# Side-chain changes in a nanobody designed against a bacterial sulfurtransferase

The target, a bacterial sulfurtransferase: MSYTINGEEREVDSDGYLLEADFSDETVQVIAEAEGVVLTDAHWKIINYMRDKYRDDGHTPNFRNFMKDMAELMPNVDSKGMYDLFPKEGPAKQAVKIAGLPKPYGKGGY

The starting nanobody, numbered sequentially along its chain: QVQLVESGGGLVQVGGSLRLSCVVSGSLFSLHLVGWYRQAPGKRREMVADIYSDGTTDYAGSVKGRFTISRDNAKKTSYLQMNNVKPEDTGVYYCRLYPATSYWGQGTQVTVSS

The predicted pose of the binder on its target:
């Protein structure tokens, strides 16, 4: 399975994560549409946070650290609001997928 | 191409005020969330304030009540009003434009002196 991004086919795993990170804006728009997510400013804050973490650390944070960081980044959004923004598979997993990042590494991941 | 230019940094005394500006070119500014971040030496860049496209604002707890973010869509400019500054506010201040991938300004230095 693949997405078409900037005229190129990008391969995904069986869970729908890109095999290789793609930091383009089109990636986010394509995957969000496929996931049934209508992007808002709040979505983009969280997506760019995930991209920043991946770029800086080489991986995305575990769920506990993600939610701790969201309390700082998104002070007006509680846990329920996070699930409303990203309703499939919880807010961390879906945010990673839409951010165009590879599946989280399992041993410390989600 | 999108460019962001911060200005207004400098030396300010503890308890003083300073206003930072971020001028954006090459985008539909009114459709974007604008964020202000800061980085002290040896620390990671941290969120300071955000202003959403609808005018809604978020603040880091450490600056809430002292800093005010605003935007002027006609001038494609965001402002960060810093009041009652403290030594911990020292750092390089960056603006960031969302949803565009990783668009950051070059930064403006703010130094709080006693």
């Amino acid at each position: 399975m693949s997405y078409t991004i900037n005229g190129e086919e990008r391969e995904v795993d069986s869970d729908g994560y890109l095999l290789e990170a793609d930091f383009s804006d089109e990636t986010v728009q394509v995957i969000a549409e496929a996931e049934g997510v209508v992007l808002t400013d709040a979505h983009w804050k969280i997506i760019n946070y995930m991209r920043d973490k991946y770029r800086d650390d080489g991986h995305t944070p575990n769920f506990r650290n993600f939610m701790k960081d969201m309390a700082e980044l998104m002070p007006n959004v509680d846990s329920k609001g996070m699930y409303d923004l990203f309703p499939k598979e919880g807010p961390a997993k879906q945010a990673v997928k839409i951010a165009g990042l590879p599946k989280p590494y399992g041993k410390g991941g989600y | 191409q999108v460019q962001l230019v911060e200005s207004g940094g400098g030396l300010v005394q503890v308890g003083g005020s300073l206003r930072l500006s971020c001028v954006v070119s090459g985008s539909l500014f009114s459709l974007h969330l604008v964020g202000w971040y800061r980085q002290a030496p040896g620390k990671r860049r941290e969120m300071v304030a955000d202003i959403y496209s609808d005018g809604t604002t978020d603040y880091a707890g450490s600056v809430k009540g002292r800093f005010t973010i605003s935007r002027d869509n006609a001038k494609k400019t965001s402002y960060l009003q810093m009041n009652n500054v403290k030594p911990e506010d020292t750092g390089v201040y960056y603006c960031r434009l969302y949803p565009a991938t990783s668009y950051w300004g070059q930064g403006t230095q703010v130094t709080v002196s006693s």

None of these binders was made or tested; all structures and binding effects are predictions.

## CDR2 and the neighboring loops

The first trial applied D50→N and D58→N to the starting nanobody, which served as the template. Both CDR2 aspartates formed salt bridges with target K45, and D58 also contacted target P75 and N76. The variant scored far below the template and had no reliable bound structure. Asparagine keeps roughly the shape of aspartate but lacks its charge, so the lysine probably needed at least one acidic partner.

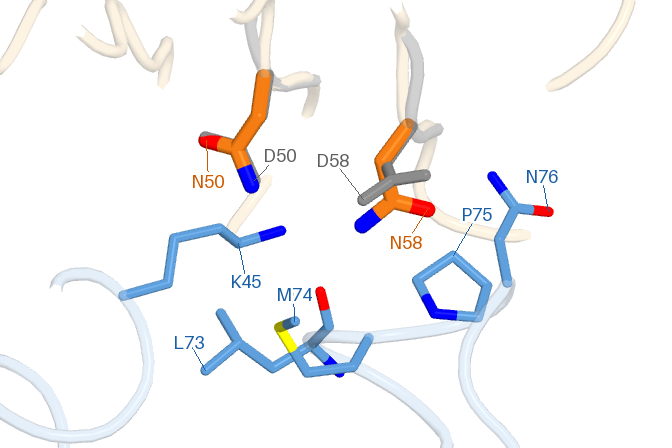
D50→N and D58→N overlaid on the template's pose near target K45, P75 and N76, with old side chains gray, new ones orange and target residues blue. Throughout, dashed lines are the polar contacts of just the one model drawn; the text goes by what most predictions agree on, which may be fewer bonds.

Trial 2 combined Y52→W in CDR2 with Y98→H, T101→D and S102→D in CDR3. Y52 rested against target D41 and A42, and Y98 against target K45 and N48. T101 and S102 grazed target N48, with T101 also near target D25, R51 and R55. The variant ranked much lower, and its placement was uncertain. A smaller ring at 98 or added acid near target D25 may have contributed.

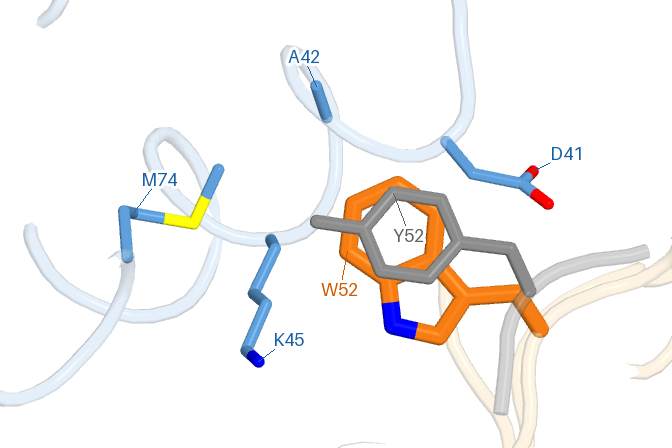
Y52→W beside target D41, A42 and K45.

In trial 3, T57→N replaced a CDR2 residue whose backbone hydrogen-bonded to target N76, while Y98→R removed the ring lying against target K45 and N48. The pair came out far behind in the prediction, with no dependable binding geometry. Placing a positive charge beside the target lysine was a plausible cause.

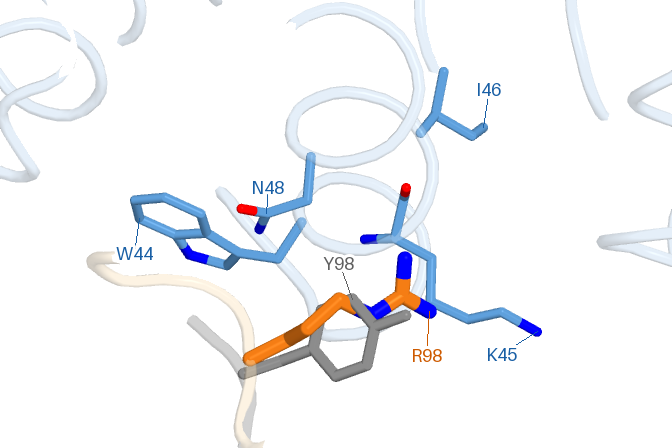
Y98→R overlaid on the template's pose near target W44, K45 and N48.

Trial 4 paired L33→Y in CDR1 with Y59→I in CDR2. L33 sat against target D41 and K45, whereas Y59 only brushed target P75. This variant scored below the template and could not be positioned with confidence. Tyrosine may have been too bulky for the leucine's space.

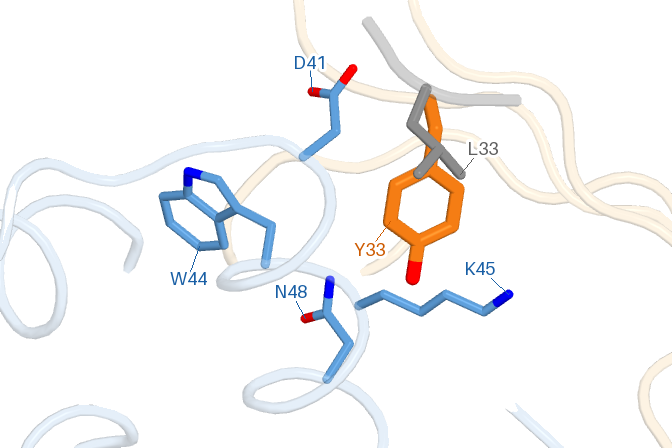
L33→Y near target D41, W44 and K45.

## The middle of CDR3

Trial 5 introduced P99→S and A100→G. The proline lay against target W44, and the alanine lightly touched target D25 and N48. The variant ranked higher and became the template. S99 now barely reached target D25, and G100 skimmed target D25, W44 and N48. These faint contacts did not explain the gain, although greater backbone freedom may have helped the loop settle.

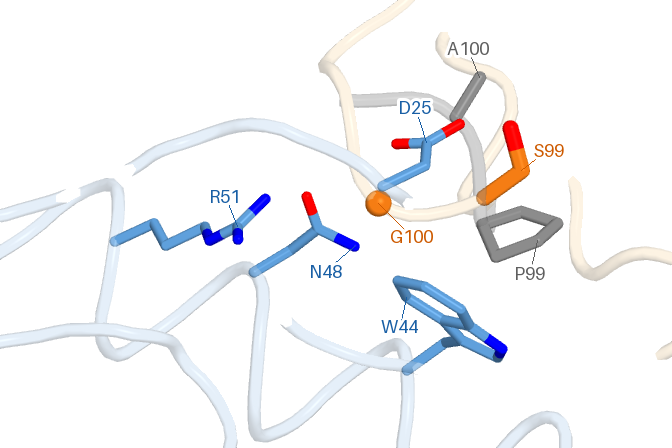
P99→S and A100→G near target D25, W44 and N48.

Trial 6 made the changes S99→P and S102→A, at serines in marginal contact with target D25 and N48, respectively. Together they were predicted to destabilize the complex strongly. P99 regained its packing against target W44, and A102 remained at the fringe of target N48, so the contacts offered no clear reason for the decline.

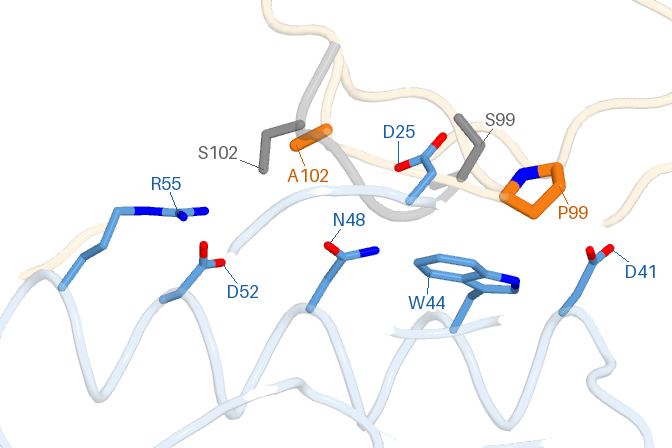
S99→P and S102→A near target D25, W44 and N48.

## Residues facing target D25, D41 and K45

In trial 7, D50→N was combined with T101→K. D50 was paired with target K45, and in this template T101 hydrogen-bonded to target D25 through both backbone and side chain. The result fell far below the template, with no trustworthy model of the complex. Losing the salt bridge or the threonine's short-range hydrogen bonding could have been responsible, even though lysine complements aspartate in charge.

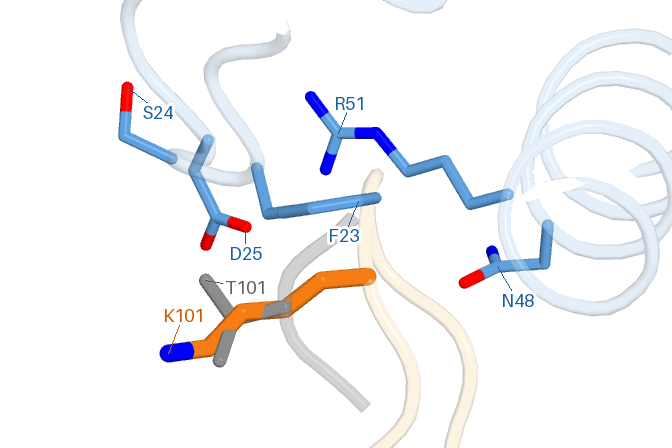
T101→K overlaid on the template's pose near target F23, D25 and R51.

Trial 8 replaced two aromatic residues through Y52→V and Y98→R. Y52 had covered target D41 and A42, and Y98 target K45 and N48. The variant ranked far lower and found no convincing pose. Both changes gave up a broad ring surface, which probably mattered against this helix.

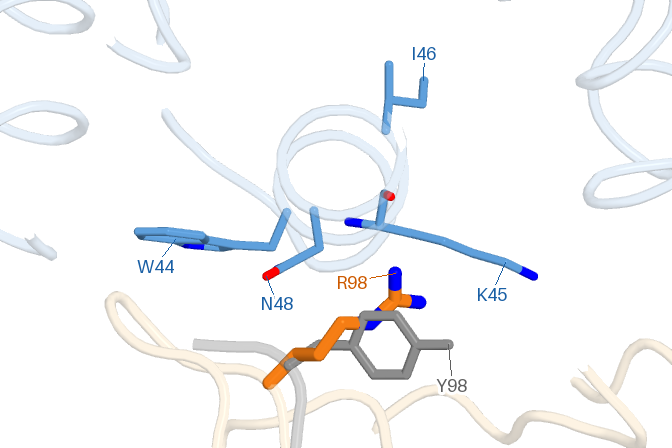
Y98→R overlaid on the template's pose beside target W44, K45 and N48.

Trial 9 tested H32→R, at a CDR1 residue just touching target D41, with Y98→D at the ring against target K45 and N48. In the prediction it came out far behind, and its orientation on the target was unresolved. Although both new charges complemented nearby target residues, the result suggested that position 98 needed packing surface more than charge.

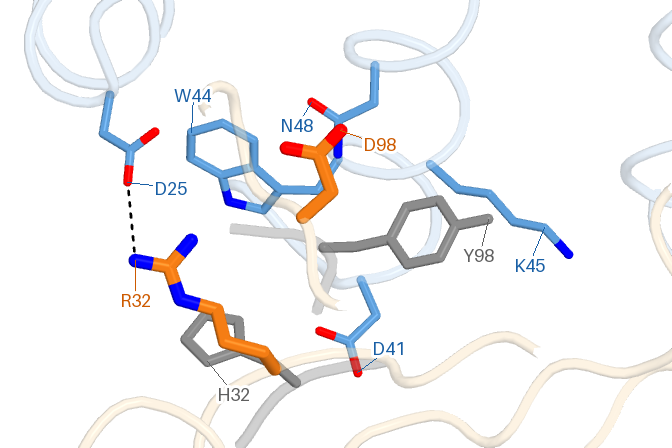
H32→R and Y98→D near target D41, K45 and N48.

Trial 10 brought together L28→E, Y52→W, S99→P and S102→A. L28 in CDR1 had no persistent target contact, Y52 lay on target D41 and A42, and the serines grazed target D25 and N48. The combination was predicted to stabilize the complex and was carried forward as the template.

W52 kept the tyrosine's partners, P99 met target W44, the A102 backbone hydrogen-bonded to target N48, and E28 made no steady contact. Elsewhere, M47 gained packing on target P75 and T101 bonded to the target F23 backbone, while S53 lost its hydrogen bonds to target D41 and D58 its salt bridge. Because the same CDR3 changes had fared poorly in trial 6, the difference lay with W52, E28 or both. The larger ring, being at the interface, was the likelier contributor.

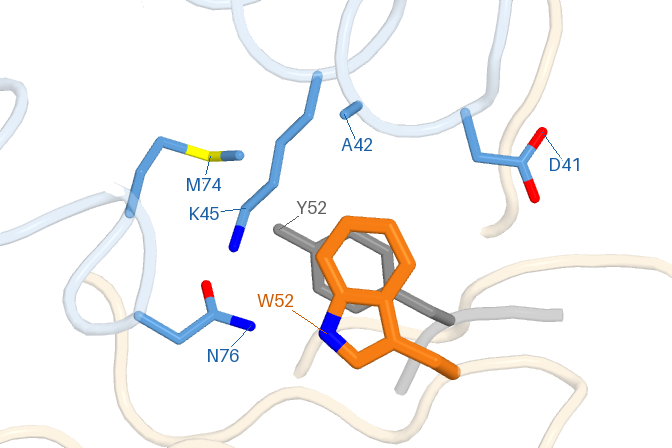
Y52→W near target D41, A42, K45 and M74.

Trial 11 involved Y98→F and T101→R. Y98 now lay across target D41, W44, K45 and N48, while T101 hydrogen-bonded to target F23, D25 and R51. The variant scored far below the template. F98 lost contact with target N48, as did the A102 backbone, and R101 retained only target D25. The missing hydroxyl groups may have supported this polar network.

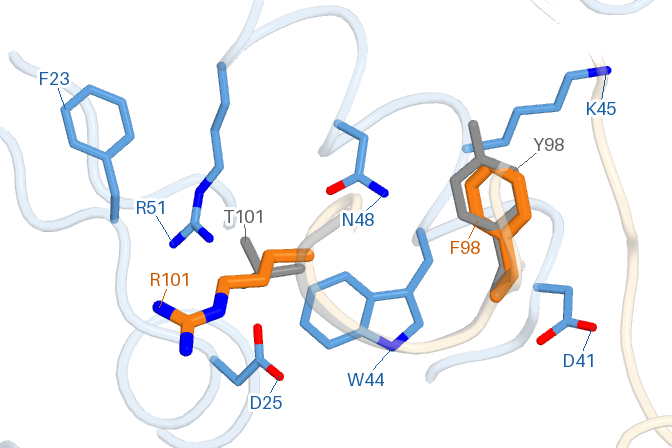
Y98→F and T101→R among target F23, D25, W44, N48 and R51.

## Along CDR3

Trial 12 made the changes A102→L and Y103→S. The A102 backbone hydrogen-bonded to target N48, while Y103 had no lasting contact. This design came out ahead in the prediction and became the template. L102 packed against target F23, N48, R51 and R55 and formed a backbone hydrogen bond to that last arginine, which S103 only skimmed. Burying leucine against the phenylalanine ring and the arginines' aliphatic stems probably outweighed the hydrogen bonds lost from G100 and T101, though S103 may also have contributed.

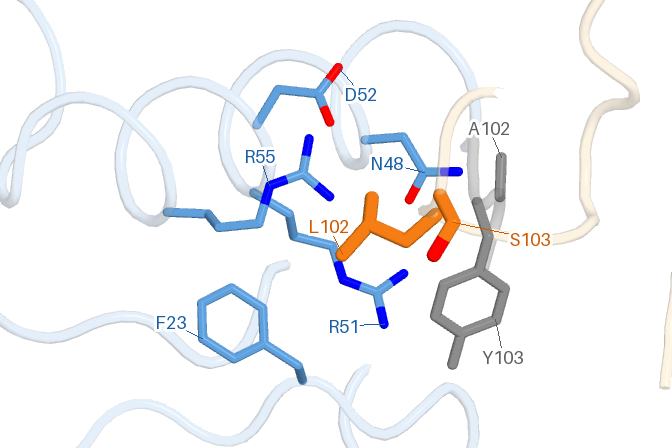
A102→L and Y103→S near target F23, N48, R51 and R55.

Trial 13 combined L31→S in CDR1 with W52→T, P99→S and L102→G. L31 barely reached target D41, whereas W52 covered target D41 and A42, P99 met target W44, and L102 occupied the patch between target F23 and R55. The variant ranked much lower and lacked a credible bound arrangement, probably because so much nonpolar surface was removed at once.

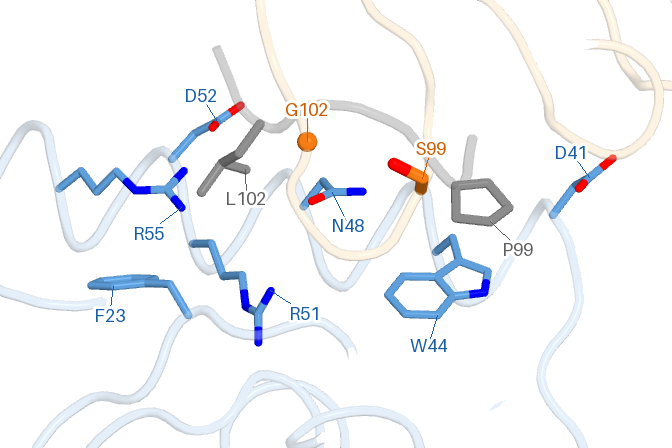
P99→S and L102→G near target F23, W44, R51 and R55.

Trial 14 repeated W52→T, P99→S and L102→G, this time with L33→A, at a leucine that packed against target D41 and K45. These changes were predicted to destabilize the complex greatly. A33 kept a backbone hydrogen bond to target D41 but no longer reached target K45, T52 lost target A42, and G102 merely brushed target N48. New hydrogen bonds, from S99 to target N48 and from S53 to target D41, apparently could not replace the packing.

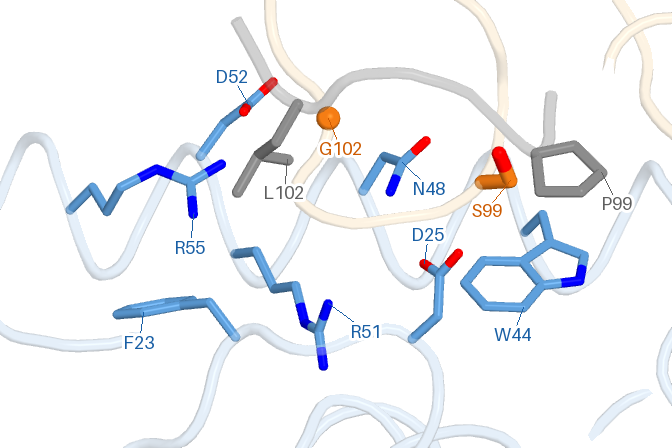
P99→S and L102→G near target F23, W44, N48 and R55.

In trial 15, P99→L and L102→I altered the residues resting on target W44 and on the target F23–R55 patch. The variant finished far behind in the prediction. L99 made no steady contact, I102 barely touched target N48, and Y98 lost target W44. Both replacements were hydrophobic, which suggested that shape mattered: isoleucine branches closer to the backbone, and leucine lacks proline's constraining ring.

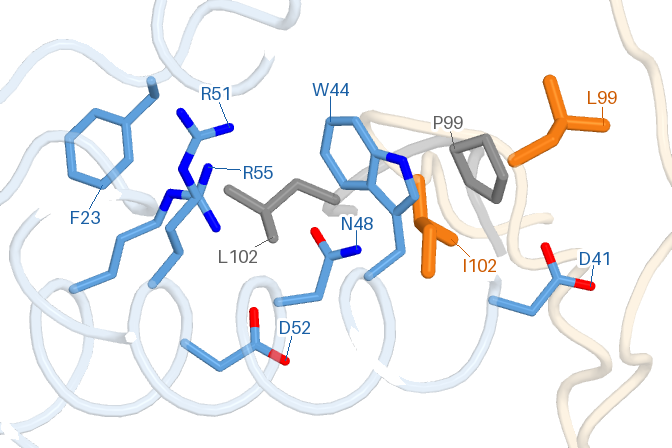
P99→L and L102→I near target F23, W44, R51 and R55.

Trial 16 introduced Y98→W and P99→H. Both original residues packed against target W44, and Y98 also against target K45. The result scored far below the template. W98 lay against target K45 and N48 instead, H99 only grazed target W44, and framework residues Y37 and M47 lost packing on target L73 and P75, respectively. The larger rings may have shifted the nanobody on the target.

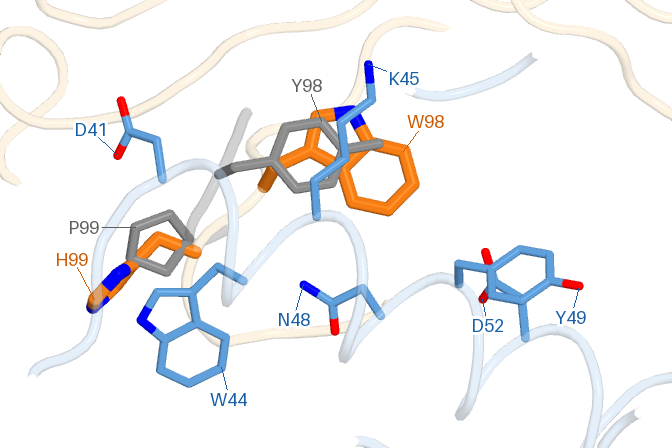
Y98→W and P99→H near target W44, K45 and N48.

## What the target wants from a binder

The best design came from trial 12 and ranked far above the starting nanobody, with a confidently predicted interface. It carried L28→E, Y52→W, A100→G, S102→L and Y103→S.

Its sequence: QVQLVESGGGLVQVGGSLRLSCVVSGSEFSLHLVGWYRQAPGKRREMVADIWSDGTTDYAGSVKGRFTISRDNAKKTSYLQMNNVKPEDTGVYYCRLYPGTLSWGQGTQVTVSS

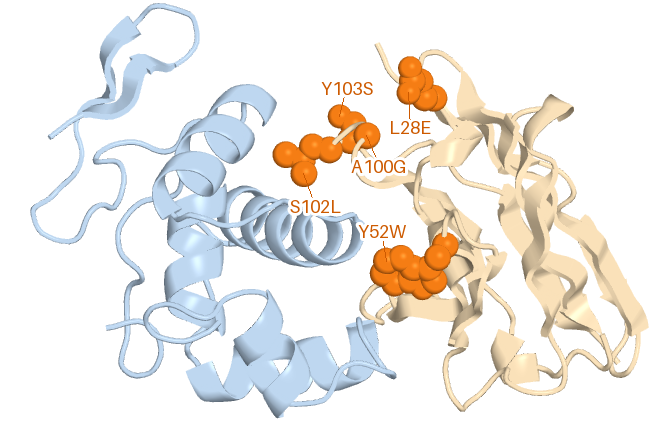
The final complex, with the target pale blue, the nanobody pale orange and side chains differing from the start shown as orange spheres.

The predictions favored close packing along the target helix bearing D41, W44 and K45: leucine at binder position 33, a large aromatic at 52, tyrosine at 98 and, in the later templates, proline at 99 following into glycine at 100. They also favored an acid at 50 to pair with target K45, threonine at 101, and leucine at 102 against target F23, N48, R51 and R55. Around this core, binder Y37 and M47 covered target L73, D58 hydrogen-bonded to target N76, and R44 and R96 formed salt bridges with target E72 and D52, respectively.

The predictions disfavored neutralizing D50, replacing Y98, putting a charge at 101, or shrinking the packing residues at 33, 52 and 102. Because every trial combined changes, these preferences remained inferences, and the pair at 99 and 102 that declined in one setting and advanced in another showed how much each depended on the rest of the binder.